Mutating a minibinder against a Caldisericota ribonuclease

The starting design is a helical minibinder of 64 residues that lies across a strand and a helix of its target, a ribonuclease from Caldisericota. All structures and binding effects described here are computed predictions, not measurements.

Target sequence: MLEIYTDGASRGNPGESAISSVFVLDAKIIYVMSESIGIATNNVAEYKAILKSMEEARRRNFKSVSFFSDSLLVVSQLNGIYKVKSKDLFTLYEEVKNLEKEFESVSFVHVARETKFIKIADYLCTLILGPK

Starting design: QKRLVRGGRLHIDGPENQLEKLEEMIKMVKTPEFKKEFGKETSESLLKVLEEQKEEVRRRRRRQ

Folding the sequences together gives this model.
């Protein structure tokens, strides 16, 4: 159904960070977003990319969505496979889980960094942050 | 050894530069390098979306 490919990037850990996402419906890009989020860790950026994209999907009245991320940690935490021990990450985890309740179906899927739409999301973050 | 000279920070949802950021994305998508990496179909699809989003921003600003 709706697929959202996200990226969270930091220049340093913590460092200047950006988030991006690529919305895909029926194998076509239908929307993209990207923004600076200030100083954050990589994992905080990855969580915020998912959260902000979920907020936008809700605003657009999508009821079912699959999120795709190259962060095994974040995907595993959101799927209940790993515990969230960090206080900063737990706050974001809770926000995602609460927003998830407003959807009929949400899934979180780990994908390779070389995935086409993940690479596009990375380019969007690079436009914000400058060259790596 | 080559330095990237285009860098710059973009704020798609930022208060001041939304149109400028969309225009930078459009320039990136039009490069031969982008088309070579992602293919013609993906590049054209993304370009269409970016142009539509740019026009939507222009309409919102006219409405205040």
């Amino acid at each position: 159904m709706l697929e959202i490919y996200t990226d969270g990037a930091s220049r340093g850990n913590p460092g200047e960070s950006a988030i991006s996402s690529v919305f895909v419906l029926d194998a076509k890009i239908i929307y993209v977003m990207s923004e600076s989020i200030g100083i954050a860790t990589n994992n905080v950026a990855e969580y915020k990319a998912i959260l902000k994209s979920m907020e936008e999907a809700r605003r657009r009245n999508f009821k079912s969505v699959s999120f795709f991320s190259d962060s095994l940690l974040v995907v595993s935490q959101l799927n209940g496979i790993y515990k969230v021990k960090s206080k900063d990450l737990f706050t974001l985890y809770e926000e995602v889980k609460n927003l998830e309740k407003e959807f009929e179906s949400v899934s979180f899927v780990h994908v390779a960094r070389e995935t086409k739409f993940i690479k596009i999301a990375d380019y969007l973050c690079t436009l914000i942050l400058g060259p790596k | 050894q080559k330095r990237l000279v285009r860098g710059g920070r973009l704020h798609i949802d930022g208060p001041e530069n939304q149109l400028e950021k969309l225009e930078e994305m459009i320039k990136m998508v039009k490069t031969p390098e982008f088309k070579k990496e992602f293919g013609k179909e993906t590049s054209e699809s993304l370009l269409k979306v970016l142009e539509e989003q740019k026009e939507e921003v222009r309409r919102r600003r006219r409405r205040q």

The binder's helix 4 follows the target strand, where Leu46, Val49 and Gln53 meet the stretch from Ile29 to Val32. Binder residues Met25 and Met28 in helix 2, Phe34, Glu37 and Phe38 in helix 3, and Thr42 in helix 4 face the target helix between Lys116 and Leu127. Each mutant is made from, and compared with, the best design so far, called the template. At first this is the starting design.

1. What does E37L do? Glu37, in binder helix 3, forms a salt bridge with target Lys119 and a hydrogen bond to Tyr123. Prediction: The modelled interaction gets weaker, and the template stays. Leucine only grazes those residues. It has neither the charge nor the hydrogen-bonding side chain of glutamate, which probably accounts for the loss.

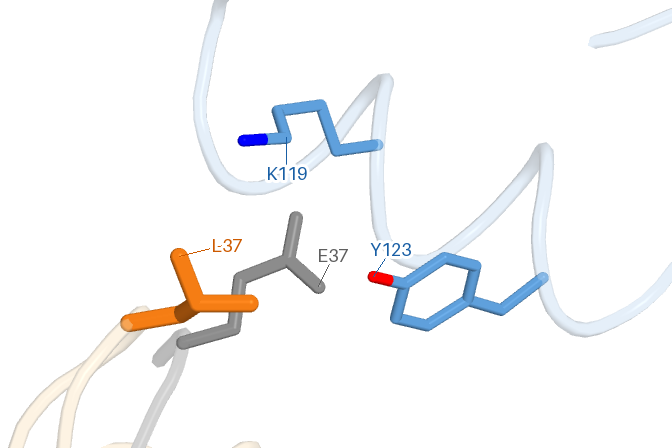
E37L, with the old side chain in gray, the new one in orange, and target Lys119 and Tyr123 in blue. Here and below, any dashes link polar atoms that lie close in one sampled model; the description keeps to bonds found in a majority of the models.

2. What happens with R6F, at an arginine in binder helix 1 that has no lasting contact with the target? Prediction: The modelled interaction gets stronger, and this mutant becomes the template. Phe6 rests against target Leu124 and Leu127, and covering this hydrophobic patch is the likely benefit. The binder also shifts: its Lys21 and Glu24 replace Met25 and Met28 against target Leu127, and its Glu37 loses the hydrogen bond to Tyr123.

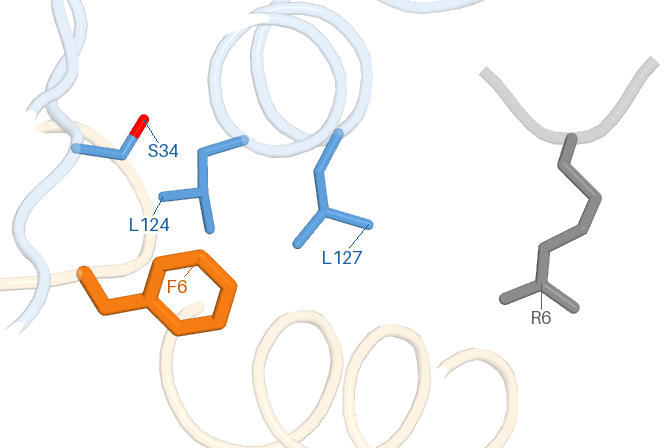
R6F with target Ser34, Leu124 and Leu127, the old binder laid onto the new pose.

3. Does V5I matter? Val5, in binder helix 1, only brushes target Tyr31, Val32 and Ser34. Prediction: The modelled interaction is about the same, so valine stays. The slightly larger isoleucine finds no steady partner, suggesting that those light contacts contribute little.

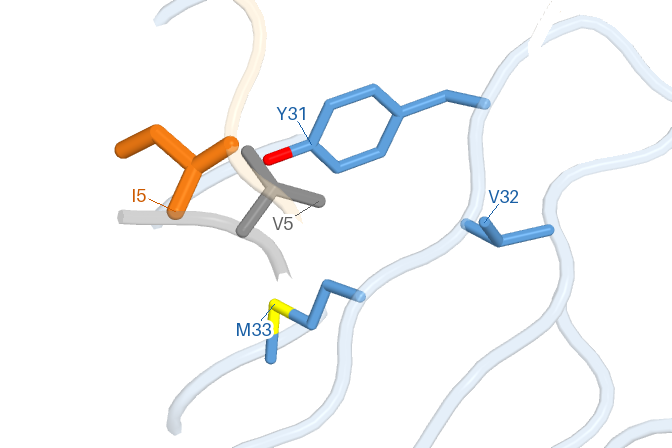
V5I with target Tyr31, Val32 and Met33.

4. How does E37I fare? In the current template, binder Glu37 still has its salt bridge to target Lys119. Prediction: The modelled interaction gets much weaker, and the mutation is dropped. Isoleucine hardly reaches Lys119. As with leucine, the likely cost is trading a charge pair for a hydrophobic side chain that finds little to lean on.

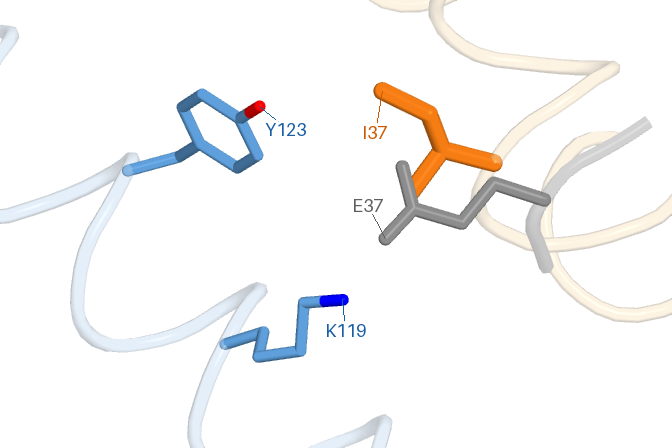
E37I with target Lys119 and Tyr123.

5. What follows from F38W? Phe38, in binder helix 3, nestles among target Lys116, Lys119, Ile120 and Tyr123. Prediction: A much weaker modelled interaction results, so Phe38 is kept. Tryptophan still meets the lysines and makes a backbone hydrogen bond to Lys116, but it leaves Ile120 and Tyr123. Binder Phe34 also comes off Ile120, and binder Glu24 off Leu127. The larger ring seems unable to fit the same space.

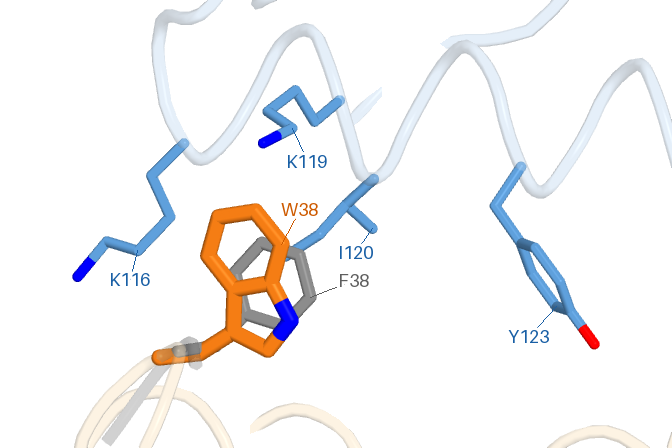
F38W with target Lys116, Lys119, Ile120 and Tyr123.

6. What if V5E puts a charge where binder Val5 skims target Tyr31, Val32 and Ser34? Prediction: There is little change in the modelled interaction, and the template stands. Glutamate, like isoleucine, makes no lasting contact, as might be expected at the fringe of an interface.

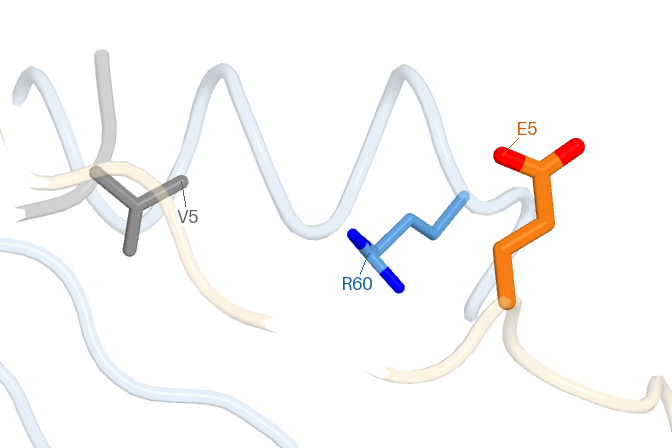
V5E with target Arg60, the old binder laid onto the new pose.

7. What is the effect of Q53N? Gln53, in binder helix 4, hydrogen-bonds to the backbone of target Val32. Prediction: The modelled interaction holds roughly level, and glutamine stays. Asparagine carries the same amide on a shorter arm and loses steady contact with the target, so this hydrogen bond appears to add little.

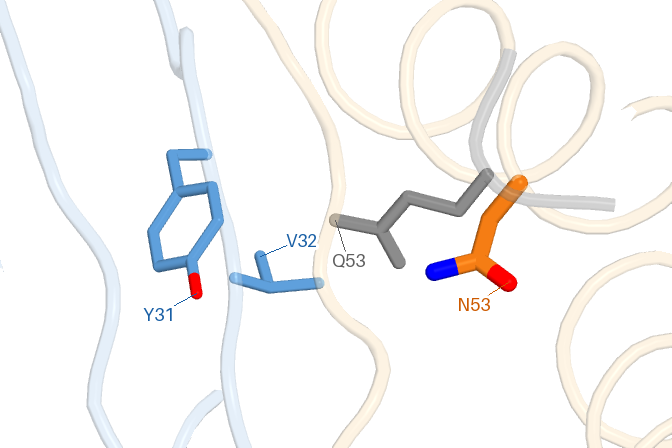
Q53N with target Tyr31 and Val32.

8. How does F38Q turn out, with an amide replacing the binder ring that sits against target Lys116, Lys119, Ile120 and Tyr123? Prediction: The modelled interaction becomes far weaker, and the mutant is set aside. Glutamine keeps only the Tyr123 contact. The binder moves, bringing its Thr42 onto target Ile120, while its Phe34 leaves Ile120 and its Lys21 and Glu24 leave Leu127. Together with F38W, this suggests that the site needs both the hydrophobicity and the size of phenylalanine.

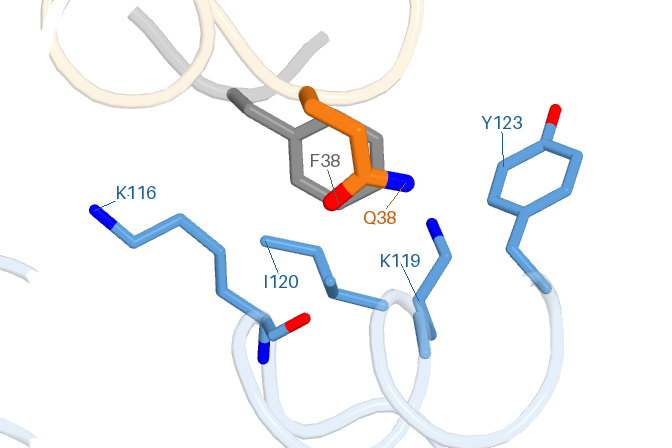
F38Q with target Lys116, Lys119, Ile120 and Tyr123.

9. What does K21F bring? Lys21, in binder helix 2, lies against target Leu127 and hydrogen-bonds to its backbone. Prediction: The modelled interaction weakens, so lysine remains. The new ring contacts target Ser34, Leu124, Leu127 and Ile128. As the pose shifts, binder Gln53 settles on Tyr31 and binder Ser45 stops packing against Ile29. The added hydrophobic contact may not repay the lost hydrogen bond and the repositioning.

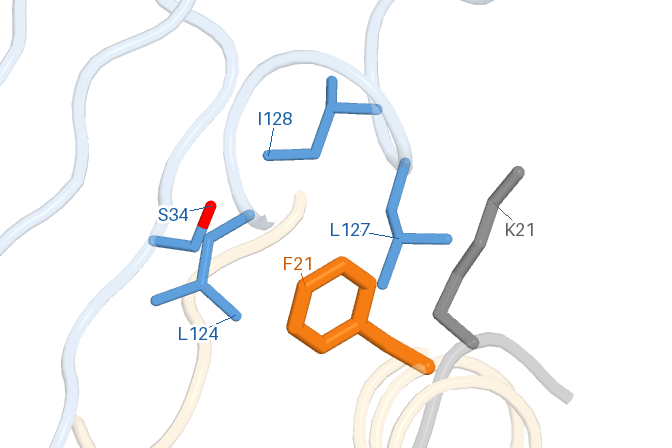
K21F with target Ser34, Leu124, Leu127 and Ile128.

10. Does Q1M make a difference? Gln1 sits in the loop at the binder's N-terminus, with no regular partner on the target. Prediction: The modelled interaction is essentially unchanged, and the template stays. Methionine just grazes target Ser36 and Gly38, probably too lightly to matter.

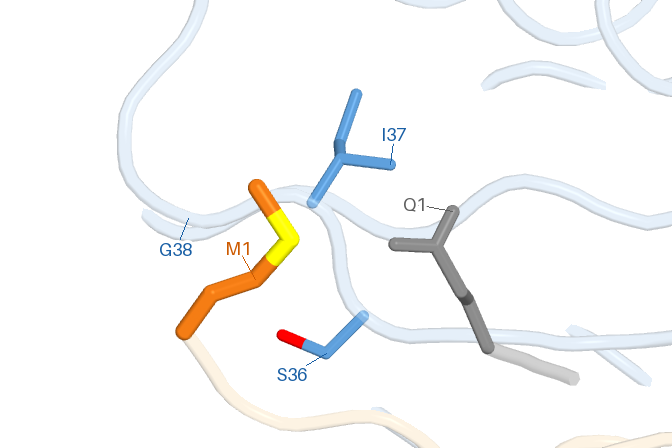
Q1M with target Ser36, Ile37 and Gly38, the old binder laid onto the new pose.

11. What comes of L46V? Leu46, in binder helix 4, presses against target Ile29. Prediction: The modelled interaction gets much weaker, and leucine is retained. The shorter valine scarcely reaches Ile29, and the binder resettles. Its Met28, Leu50 and Gln53 gain packing against target Leu124, Val32 and Tyr31, respectively, but its Lys21 and Glu24 lose Leu127 and its Phe34 loses Ile120. Leucine's reach probably helps seat the whole binder, and valine is also less suited to a helix.

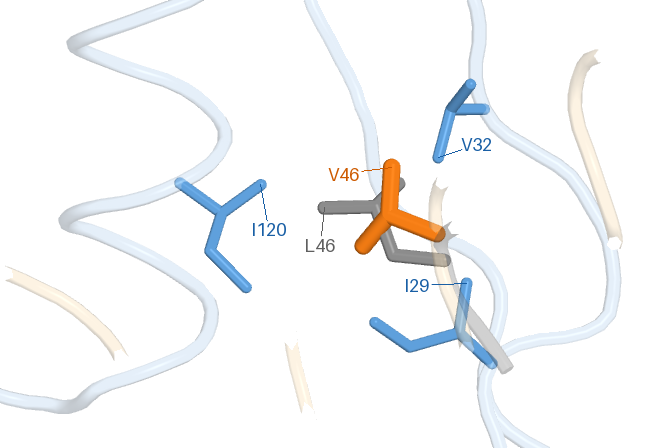
L46V with target Ile29, Val32 and Ile120.

12. How does E24M compare? Glu24, in binder helix 2, rests on target Leu127. Prediction: The modelled interaction is weaker, so the mutation is not kept. Methionine also rests on Leu127, but the pose changes. Binder Lys21 trades its packing on Leu127 for a hydrogen bond to the target's Ser34 backbone, binder Met25 regains Leu127, and binder Glu37 regains its bond to Tyr123. Binder Ser45 loses its packing against Lys28 and Ile29. These mixed changes give no clear explanation.

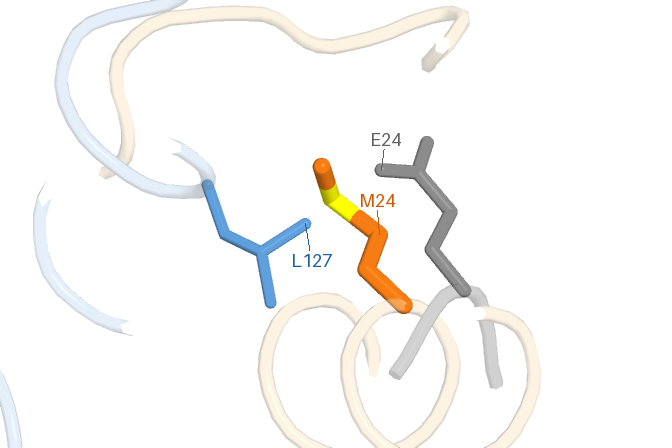
E24M with target Leu127.

13. What happens when G7L adds a side chain in binder helix 1, where Gly7 lightly touches target Ser34? Prediction: The modelled interaction stays about level, and glycine remains. Leucine only brushes target Val32, while binder Arg3 comes near the like-charged target Lys52. Neither change seems to count for much.

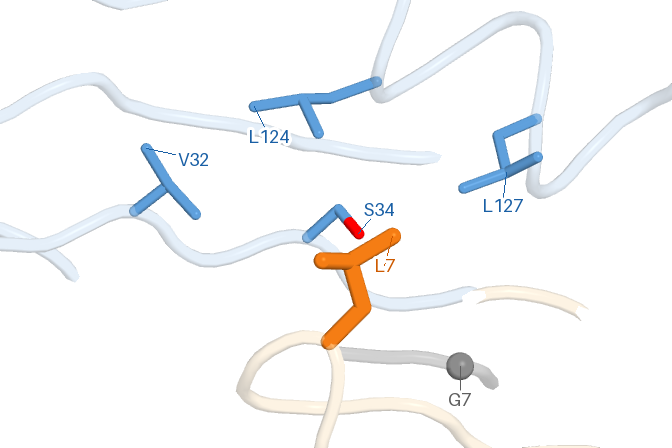
G7L with target Val32, Ser34, Leu124 and Leu127, the old binder laid onto the new pose.

14. What does F6K do, given that binder Phe6 lies on target Leu124 and Leu127? Prediction: The modelled interaction gets weaker, and Phe6 stays. Lysine makes no steady contact, although binder Met25 returns to Leu127 in the shifted pose. Neither lysine nor the original arginine engages the leucines, which supports the idea that this position benefits from a hydrophobic side chain.

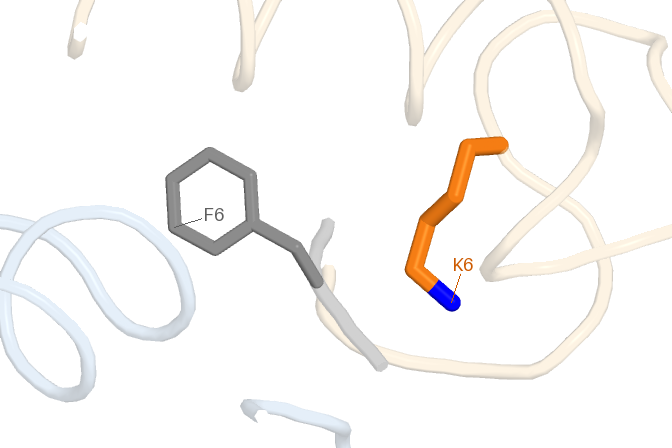
F6K, with the old binder laid onto the new pose and no target residue close enough to draw.

15. What is the result of S45N? Ser45, in binder helix 4, sits against target Lys28 and Ile29 and hydrogen-bonds to the Ile29 backbone. Prediction: The modelled interaction gets stronger, making this mutant the template. Asparagine keeps both the bond and the packing at Ile29, though not the Lys28 contact. The binder shifts: its Met25 and Met28 replace Lys21 and Glu24 on target Leu127, its Lys21 bonds to the Ser34 backbone, and its Val49 leaves Ile29. The longer side chain may hold the strand at a spacing that lets the methionines reach Leu127. That reading is tentative, since E24M causes some of the same changes with the opposite outcome.

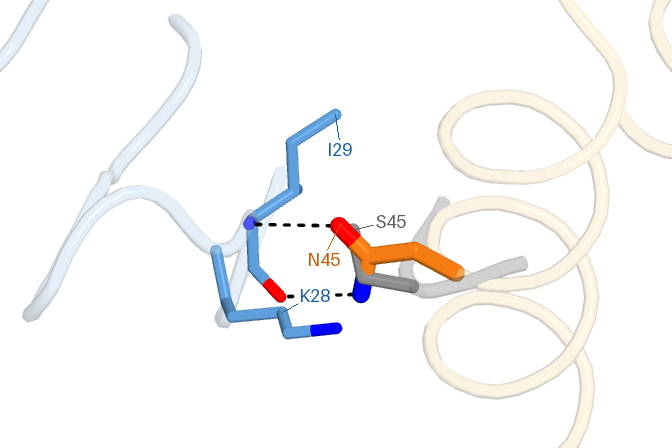
S45N with target Lys28 and Ile29.

16. Does R3Y change anything? Arg3, in binder helix 1, has no consistent contact with the target. Prediction: The modelled interaction is much the same, and arginine stays. Tyrosine finds no partner either, so an aromatic ring seems to offer little without a surface to cover.

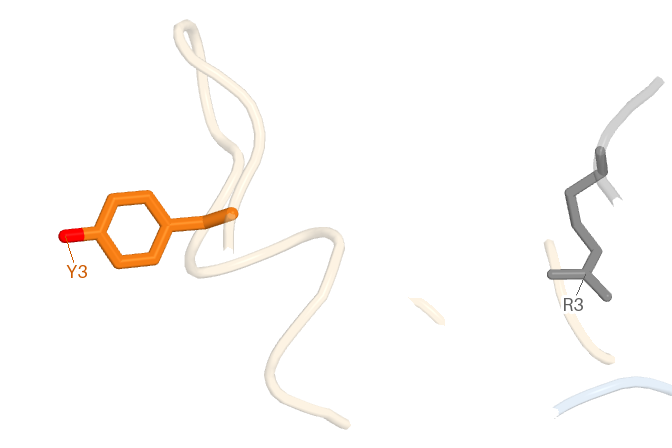
R3Y, with the old binder laid onto the new pose and no target residue close enough to draw.

The best design overall carries R6F and S45N, and its modelled interaction is much stronger than that of the starting design.

Final design: QKRLVFGGRLHIDGPENQLEKLEEMIKMVKTPEFKKEFGKETSENLLKVLEEQKEEVRRRRRRQ

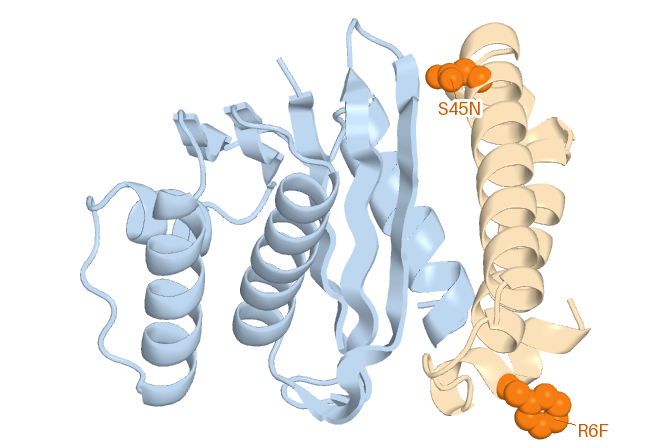
The final complex, with the target in pale blue, the binder in pale orange, and the side chains introduced by R6F and S45N as orange spheres.

Along the target helix, the predictions favor well-fitted hydrophobic side chains beside a charge pair. Binder position 38 does best with phenylalanine against Ile120 and Tyr123, and position 37 with glutamate opposite Lys119. Position 6 prefers phenylalanine to arginine or lysine. That ring covers target Leu124 and Leu127 when introduced, although it is not among the final design's main contacts, where binder Met25 and Met28 cover the patch. Binder Phe34 is never mutated, but it loses target Ile120 in several of the largest predicted setbacks, so that contact looks worth preserving.

Along the target strand, the predictions favor leucine at binder position 46, reaching Ile29 and Val32, and asparagine at position 45, bonded to the Ile29 backbone. The mutations tried at binder positions 1, 3, 5, 7 and 53 make little difference. The changes to avoid in the binder, by these predictions, are an aliphatic replacement for Glu37, a bulkier or polar one for Phe38, a shorter one for Leu46, and the hydrophobic swaps K21F and E24M.